The target was a DUF1456 domain-containing protein from Colwellia sp. 75C3, possibly just one domain of it.

Target sequence: MINNDILRRIRTIFDLTDEKIISTFALSQCEISTDQLANFFKEKDDSAYQAIEDVQFSSFLNGLITAKRGPSEGPARENEQELTNNMIFNKVKIALSLKAEEVISILELAELSLDKHELSALFRNVSNKHYKNCSDEVLSAFLKGLKIKSQ

Starting minibinder sequence: MKDISDLSADEIYDIAKAFYSEYLGFDPDDVYSDEELRDAAEDGEFINYYPFREFYRSYKARQ

A model of the two together, with the target as the first chain:
């Protein structure tokens, strides 16, 4: 999935203003201008369209965690240089303090069924033999279910 | 407060239960058998997992 599309969906789910989005980036020391944000939301065929880099999107998601759960004690979070669907899913889930049962119910709103064991496989170290890559379908269903729940 | 690299396997085992329940929102018993959790605590699985390290920063501040 493309970072710009995921941000667009998060904006809709949480009804975020441009100001709130920019301040969320800033919580993780990522400065985004009003013009850059407008360019993130352009259609891909617009000459002004600007792709969100993984490190920028990691900054937004870490800022979202800080905004929802408060600052961490100790050193500032490092913003990841590369993002996987597993990491994106995990950061959004953490930001919302969602329990496993709540995530399962959210996925079911989008007509995707996972049990607790299948779900937990997405939230382990890649070194664990039960680790599974989060597909685009699963991440999209999670965002869709969050949208349905927010209405 | 200990650096994460100085934690014993028993300490990691206990913190991993808190990590799954408090941070990830899973019942640890739904994710790991006791034997699997102790093996993971011994094998470096948690200390090398970025969400666990983030949780531990907050957790040790409470200790």
């Amino acid at each position: 999935m493309i970072n710009n599309d995921i941000l667009r969906r998060i904006r809709t789910i949480f009804d975020l203003t441009d100001e709130k989005i920019i301040s969320t980036f800033a919580l993780s020391q990522c400065e985004i201008s009003t013009d850059q944000l407008a360019n993130f939301f352009k259609e891909k065929d617009d000459s002004a369209y600007q792709a969100i880099e993984d490190v920028q999107f990691s900054s937004f998601l870490n800022g979202l965690i800080t905004a929802k759960r408060g600052p961490s004690e100790g050193p500032a979070r490092e913003n990841e240089q590369e993002l996987t669907n597993n990491m994106i899913f995990n950061k959004v889930k953490i930001a919302l303090s969602l329990k496993a049962e709540e995530v399962i119910s959210i996925l079911e709103l989008a007509e995707l069924s996972l049990d607790k064991h299948e779900l937990s496989a997405l939230f382990r170290n890649v070194s664990n033999k039960h680790y599974k890559n989060c597909s685009d379908e699963v991440l999209s269903a999670f965002l869709k279910g969050l949208k349905i729940k927010s209405q | 407060m200990k650096d994460i690299s100085d934690l014993s396997a028993d300490e990691i085992y206990d913190i991993a239960k808190a990590f799954y329940s408090e941070y990830l929102g899973f019942d640890p018993d739904d994710v790991y058998s006791d034997e699997e959790l102790r093996d993971a605590a011994e094998d470096g699985e948690f200390i090398n997992y970025y969400p666990f390290r983030e949780f531990y920063r907050s957790y040790k501040a409470r200790q």

All structures and binding outcomes here were computed, and none was measured in an experiment.

## Variant 1: E54F

Predicted engagement of the target by the E54F variant waned sharply. E54, on the binder's third helix, had rested against target R77 and formed a salt bridge with it. Phenylalanine is bulkier and uncharged, so it probably suited this polar spot poorly. The variant could not be placed reliably on the target, and the starting design remained the parent sequence.

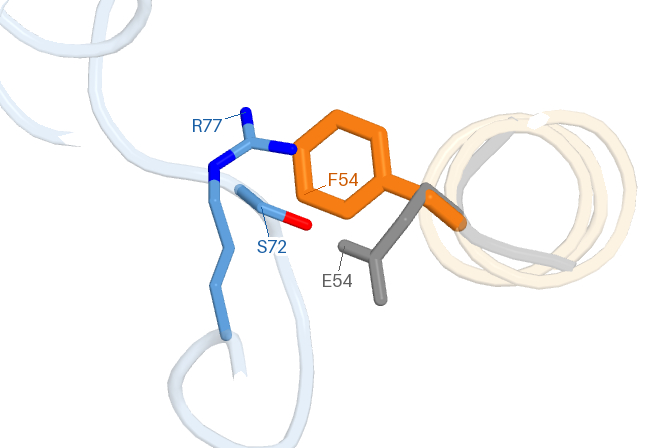
E54F overlaid on the parent's pose near target S72 and R77, with the old side chain gray, the new one orange and target residues blue. These views use one predicted model apiece and draw its polar contacts as dashes; the text goes by what most predictions agree on, which may be fewer bonds.

## Variant 2: L24E

The L24E variant was compared with the parent sequence, and its predicted binding was much worse. L24, on the binder's first helix, had leaned on target I94 while its backbone hydrogen-bonded to target K93. No dependable complex emerged with glutamate, perhaps because a charge is costly to bury against isoleucine. The change was dropped.

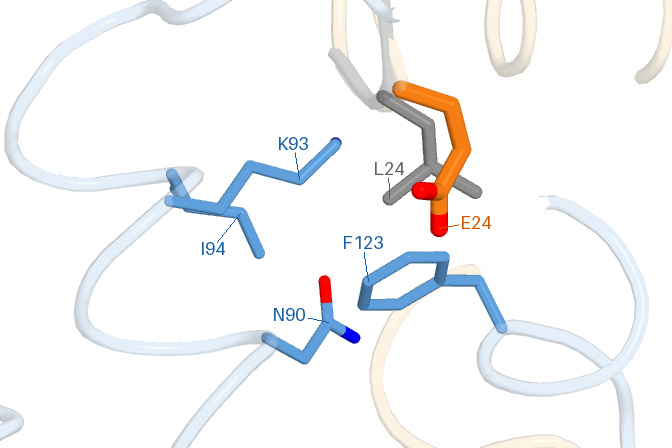
L24E overlaid on the parent's pose, beside target N90, K93, I94 and F123.

## Variant 3: L24F

For L24F, the model predicted severely impaired binding. Phenylalanine kept the position hydrophobic, yet the binder again found no convincing placement. A flat, rigid ring may have fitted against target I94 less well than leucine, suggesting that shape mattered as well as oiliness. Leucine stayed.

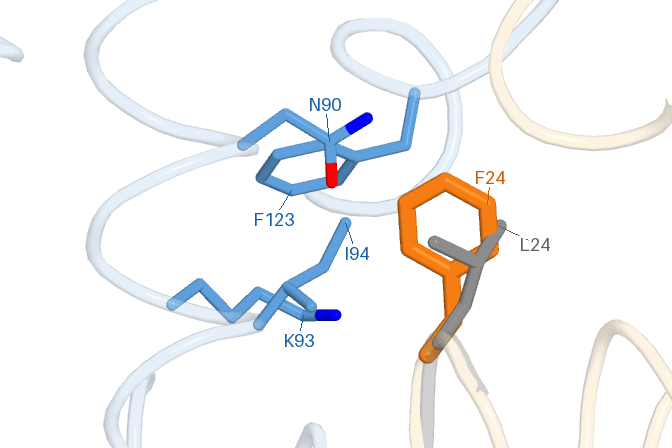
L24F superimposed on the parent's pose, with target N90, K93, I94 and F123.

## Variant 4: Y23T

The Y23T change hurt predicted binding badly. Binder Y23 had joined its helix neighbor L24 in covering target I94. Threonine is much shorter and less favorable in a helix, so it may have uncovered that patch or loosened the helix. The arrangement of the complex became uncertain, and tyrosine was kept.

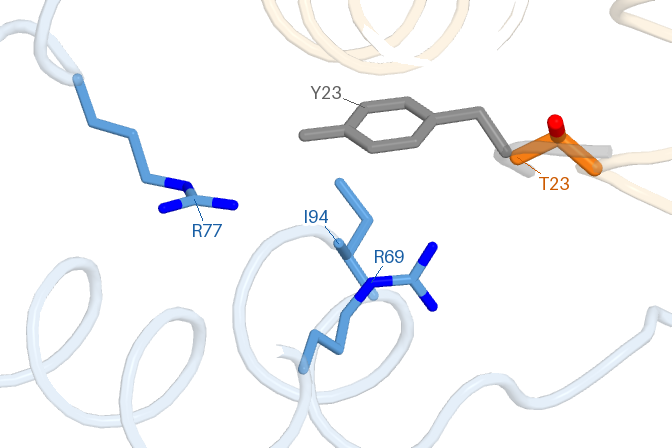
Y23T with target R69, R77 and I94.

## Variant 5: V31I

V31I is worth a look, because a single added methylene group impaired predicted binding. In the binder loop after the first helix, V31 had nestled against target S120 and made a backbone hydrogen bond to target R124. Isoleucine gave no trustworthy pose, possibly because the loop sat too close to the target to allow extra bulk. It was not adopted.

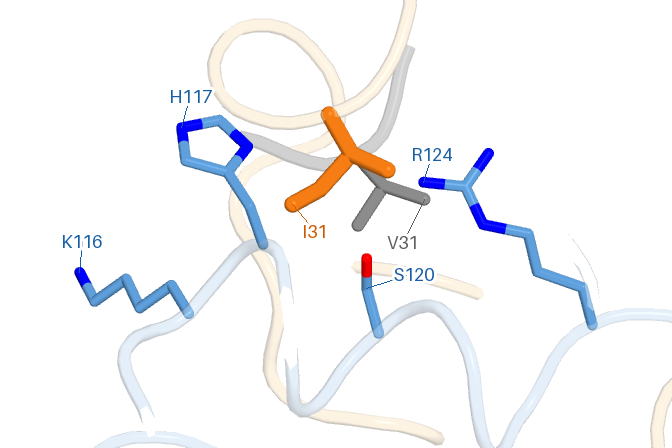
V31I among target K116, H117, S120 and R124.

## Variant 6: G25D

With G25D, the prediction was that binding would be compromised. Binder G25, just past the first helix, had formed a backbone-to-backbone hydrogen bond with target A100. Glycine allows close approaches and backbone angles that other residues find difficult, which may explain why the aspartate variant had no well-defined position on the target. The parent sequence stood.

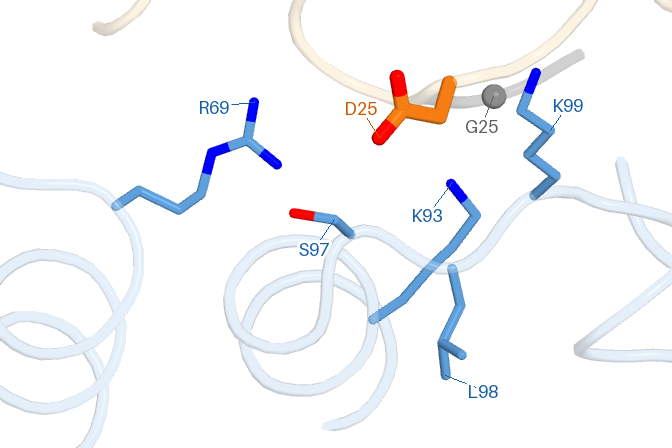
G25D near target R69, K93, S97, L98 and K99.

## Variant 7: D30A

Modelled engagement by the D30A variant fell steeply. Binder loop residue D30 had lain against target K116, forming a salt bridge with it and a backbone hydrogen bond to target H117. Alanine retains the backbone groups but removes the carboxylate, so the missing charge was a likely cause. With no reliable complex, the change was discarded.

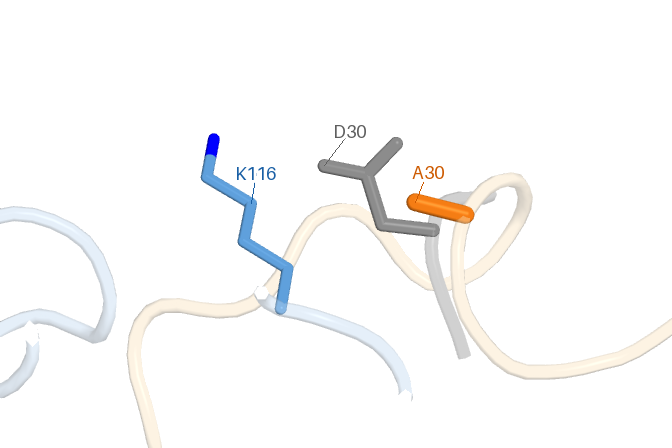
D30A beside target K116.

## Variant 8: E54L

Set against the parent sequence, E54L was predicted to bind far worse. Leucine is closer to glutamate in size than phenylalanine is, but it too left the binder's placement unresolved. Bulk alone therefore seemed a weak explanation, and the position beside target R77 more likely preferred a polar, acidic group. E54 was retained.

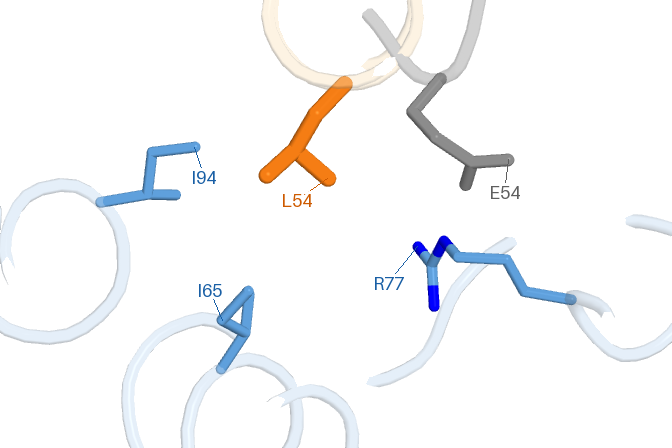
E54L with target I65, R77 and I94.

## Variant 9: S58E

The model's verdict on S58E was improved binding. S58, one turn along the binder's third helix from E54, had made no lasting contact with the target. The longer, negatively charged glutamate reached target R77 and formed a salt bridge, which plausibly accounted for the gain. This variant became the parent sequence.

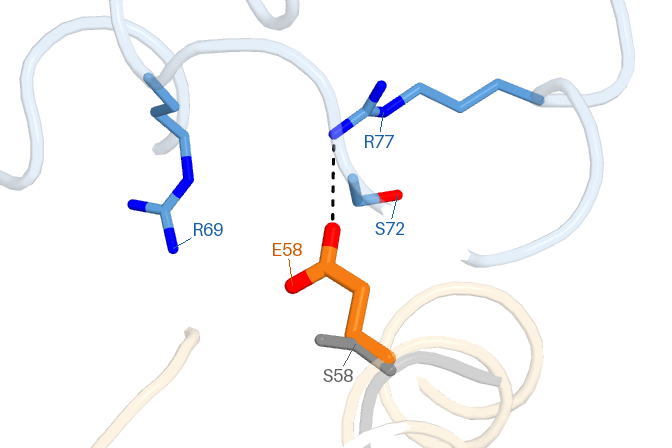
S58E near target R69, S72 and R77.

## Variant 10: L24V

The L24V change greatly weakened predicted binding. Valine is shorter than leucine and less suited to a helix, and it may have failed to reach target I94. No credible pose was found. With charged, larger and smaller replacements all faring poorly, binder position 24 appeared to need leucine's particular fit, and the parent sequence kept it.

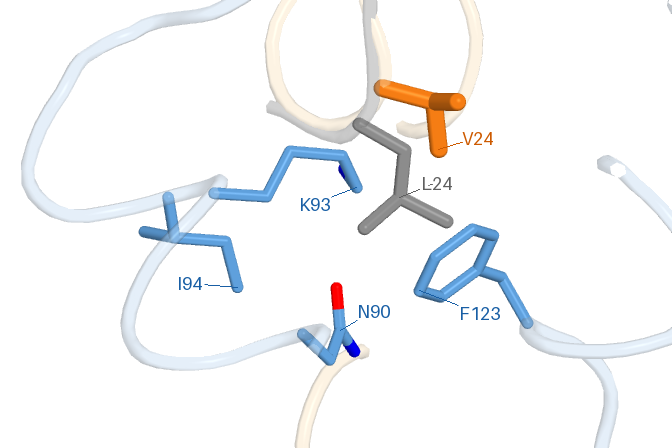
L24V laid over the parent's pose, with target N90, K93, I94 and F123.

## Variant 11: E36R

E36R is instructive, because it strongly impaired predicted binding. E36, on the binder's second helix, had only grazed target H130. Arginine hydrogen-bonded to that histidine but brought a positive charge close to target K129. Elsewhere, binder N48 lost its backbone hydrogen bond to target N125, and binder E58 its salt bridge to target R77. Repulsion may have shifted the binder enough to outweigh the new bond, and the change was left behind.

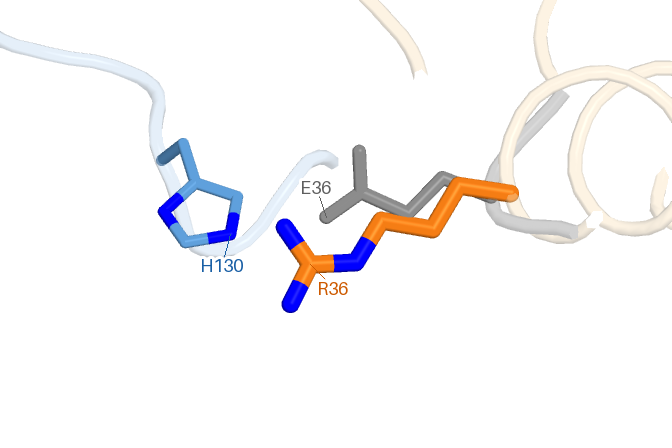
E36R next to target H130.

## Variant 12: Y50R

With Y50R in place, binding was expected to improve. Y50, on the binder's third helix, had rested on target E80. Arginine lay along both E78 and E80 of the target and formed salt bridges with them. This charge match apparently outweighed the loss of binder Y20's hydrogen bond to the target F123 backbone, binder N48's bond to target N125, and binder E54's packing against target R77. Y50R joined S58E in the parent sequence.

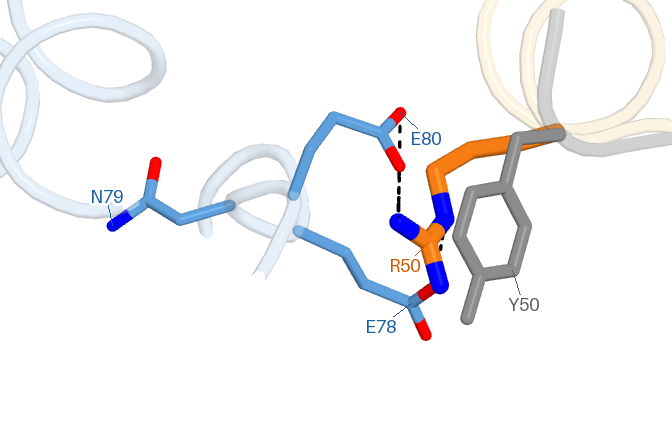
Y50R with target E78, N79 and E80.

## Variant 13: R57Y

Predicted engagement by the R57Y variant strengthened. In the parent sequence, R57 on the binder's third helix had only brushed the target loop from S72 to R77. Tyrosine settled onto target G74 and P75, and glycine and proline both offer good surfaces for an aromatic ring, a likely source of the gain. Binder E54 regained its packing against target R77 but lost the salt bridge, and binder Y23 lost a hydrogen bond to the same arginine. R57Y was carried forward.

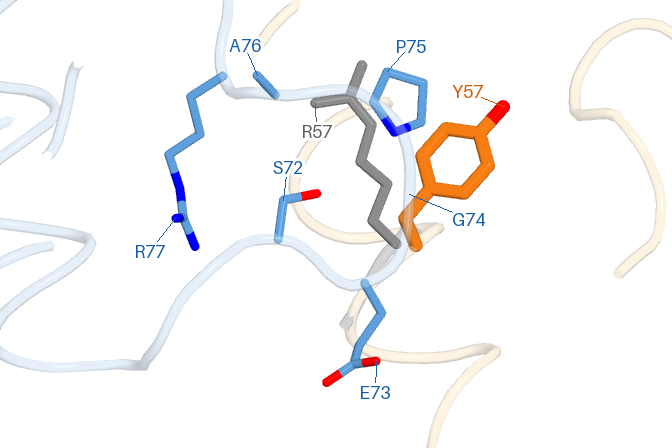
R57Y along target S72, E73, G74, P75, A76 and R77.

## Variant 14: E54F

E54F was compared with the updated parent sequence, and its predicted binding was much worse. This time the ring lay against target S72 and R77, and binder Y20 recovered its bond to the target F123 backbone. However, binder Y23, L24 and R50 lost their packing against target R69, I94 and E78, respectively.

The parent had no salt bridge at E54, so losing that bond could not explain every result at this position. A hydrophobic replacement may instead have disturbed how the binder sat in these charged surroundings. Glutamate stayed.

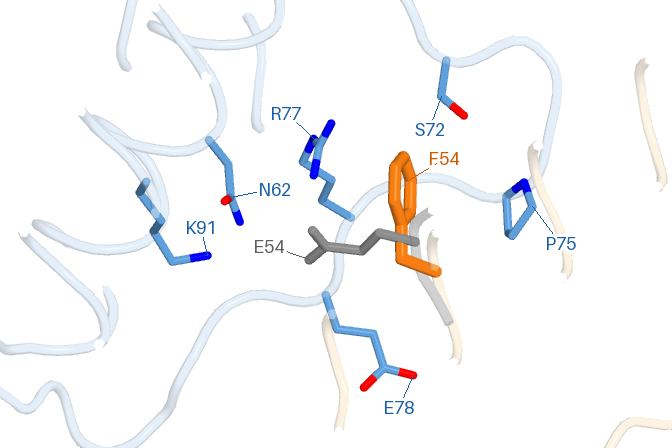
E54F among target N62, S72, P75, R77, E78 and K91.

## Variant 15: Y20N

For Y20N, the model returned impaired binding. Y20, on the binder's first helix, had only light contact with target F123 and R124, and asparagine kept no consistent contact. Binder E45 gained packing against target N125, but binder L24 slipped off target I94 and binder D27 came near the like-charged target E101. The ring may thus have helped to position its neighbors. The change was not kept.

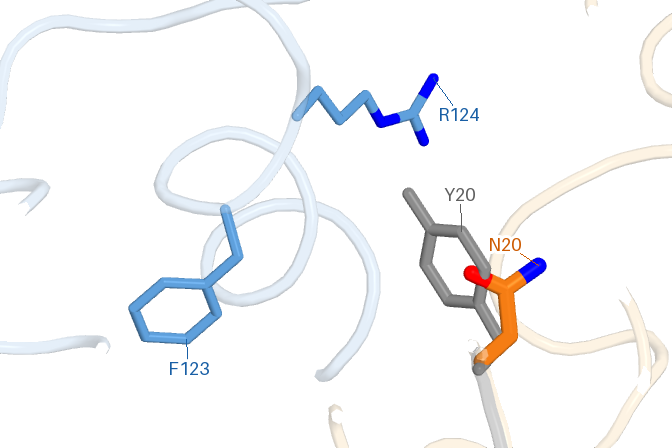
Y20N near target F123 and R124.

## Variant 16: E45S

The E45S change hurt predicted binding. In the binder loop before the third helix, E45 had lain against target N128 and hydrogen-bonded to it. Serine preserved the backbone hydrogen bond to target N125 but lost both N128 contacts, probably because it was too short. Binder Y20's renewed bond to the target F123 backbone evidently did not compensate, and E45 was retained.

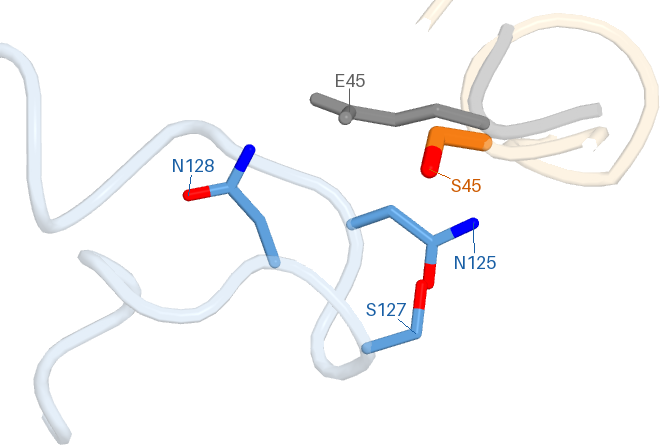
E45S beside target N125, S127 and N128.

## The resulting design

The best design was variant 13, which carried Y50R, R57Y and S58E. It was predicted to bind far better than the starting design, with a confidently modelled interface.

Final sequence: MKDISDLSADEIYDIAKAFYSEYLGFDPDDVYSDEELRDAAEDGEFINYRPFREFYYEYKARQ

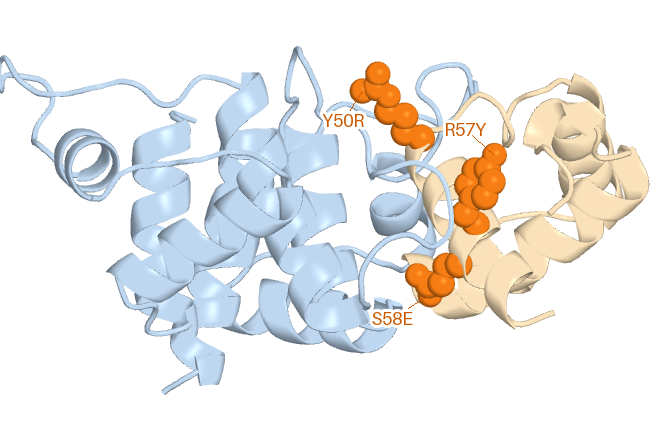
The final complex, with the target pale blue, the binder pale orange and side chains differing from the start as orange spheres.

## What the target wants from a binder

The predictions favored keeping a snug hydrophobic center: binder Y23 and L24 against target I94, followed by G25 at the target A100 backbone. Binder F26 lay against target A100, L119, S120 and F123, although it was never varied.

In the binder's loops, they favored an acid at position 30 for target K116, a compact valine at 31 against target S120, and a long polar side chain at 45 for target N128. Binder N48 and Y49, also untested, contacted the target's F123 to N125 stretch.

All the predicted gains came from the binder's third helix. They favored arginine at 50 for target E78 and E80, tyrosine at 57 over target G74 and P75, and glutamate at 58, whose salt bridge had moved from target R77 to R69 in the final model. Binder E54 stayed against target R77, while binder R53 paired with target E78.

The predictions argued against hydrophobic residues at binder position 54, resizing or charging L24, shrinking Y20 or Y23, enlarging G25 or V31, and placing a positive charge at 36 near target K129. A new local contact did not ensure better predicted binding when established contacts were lost elsewhere.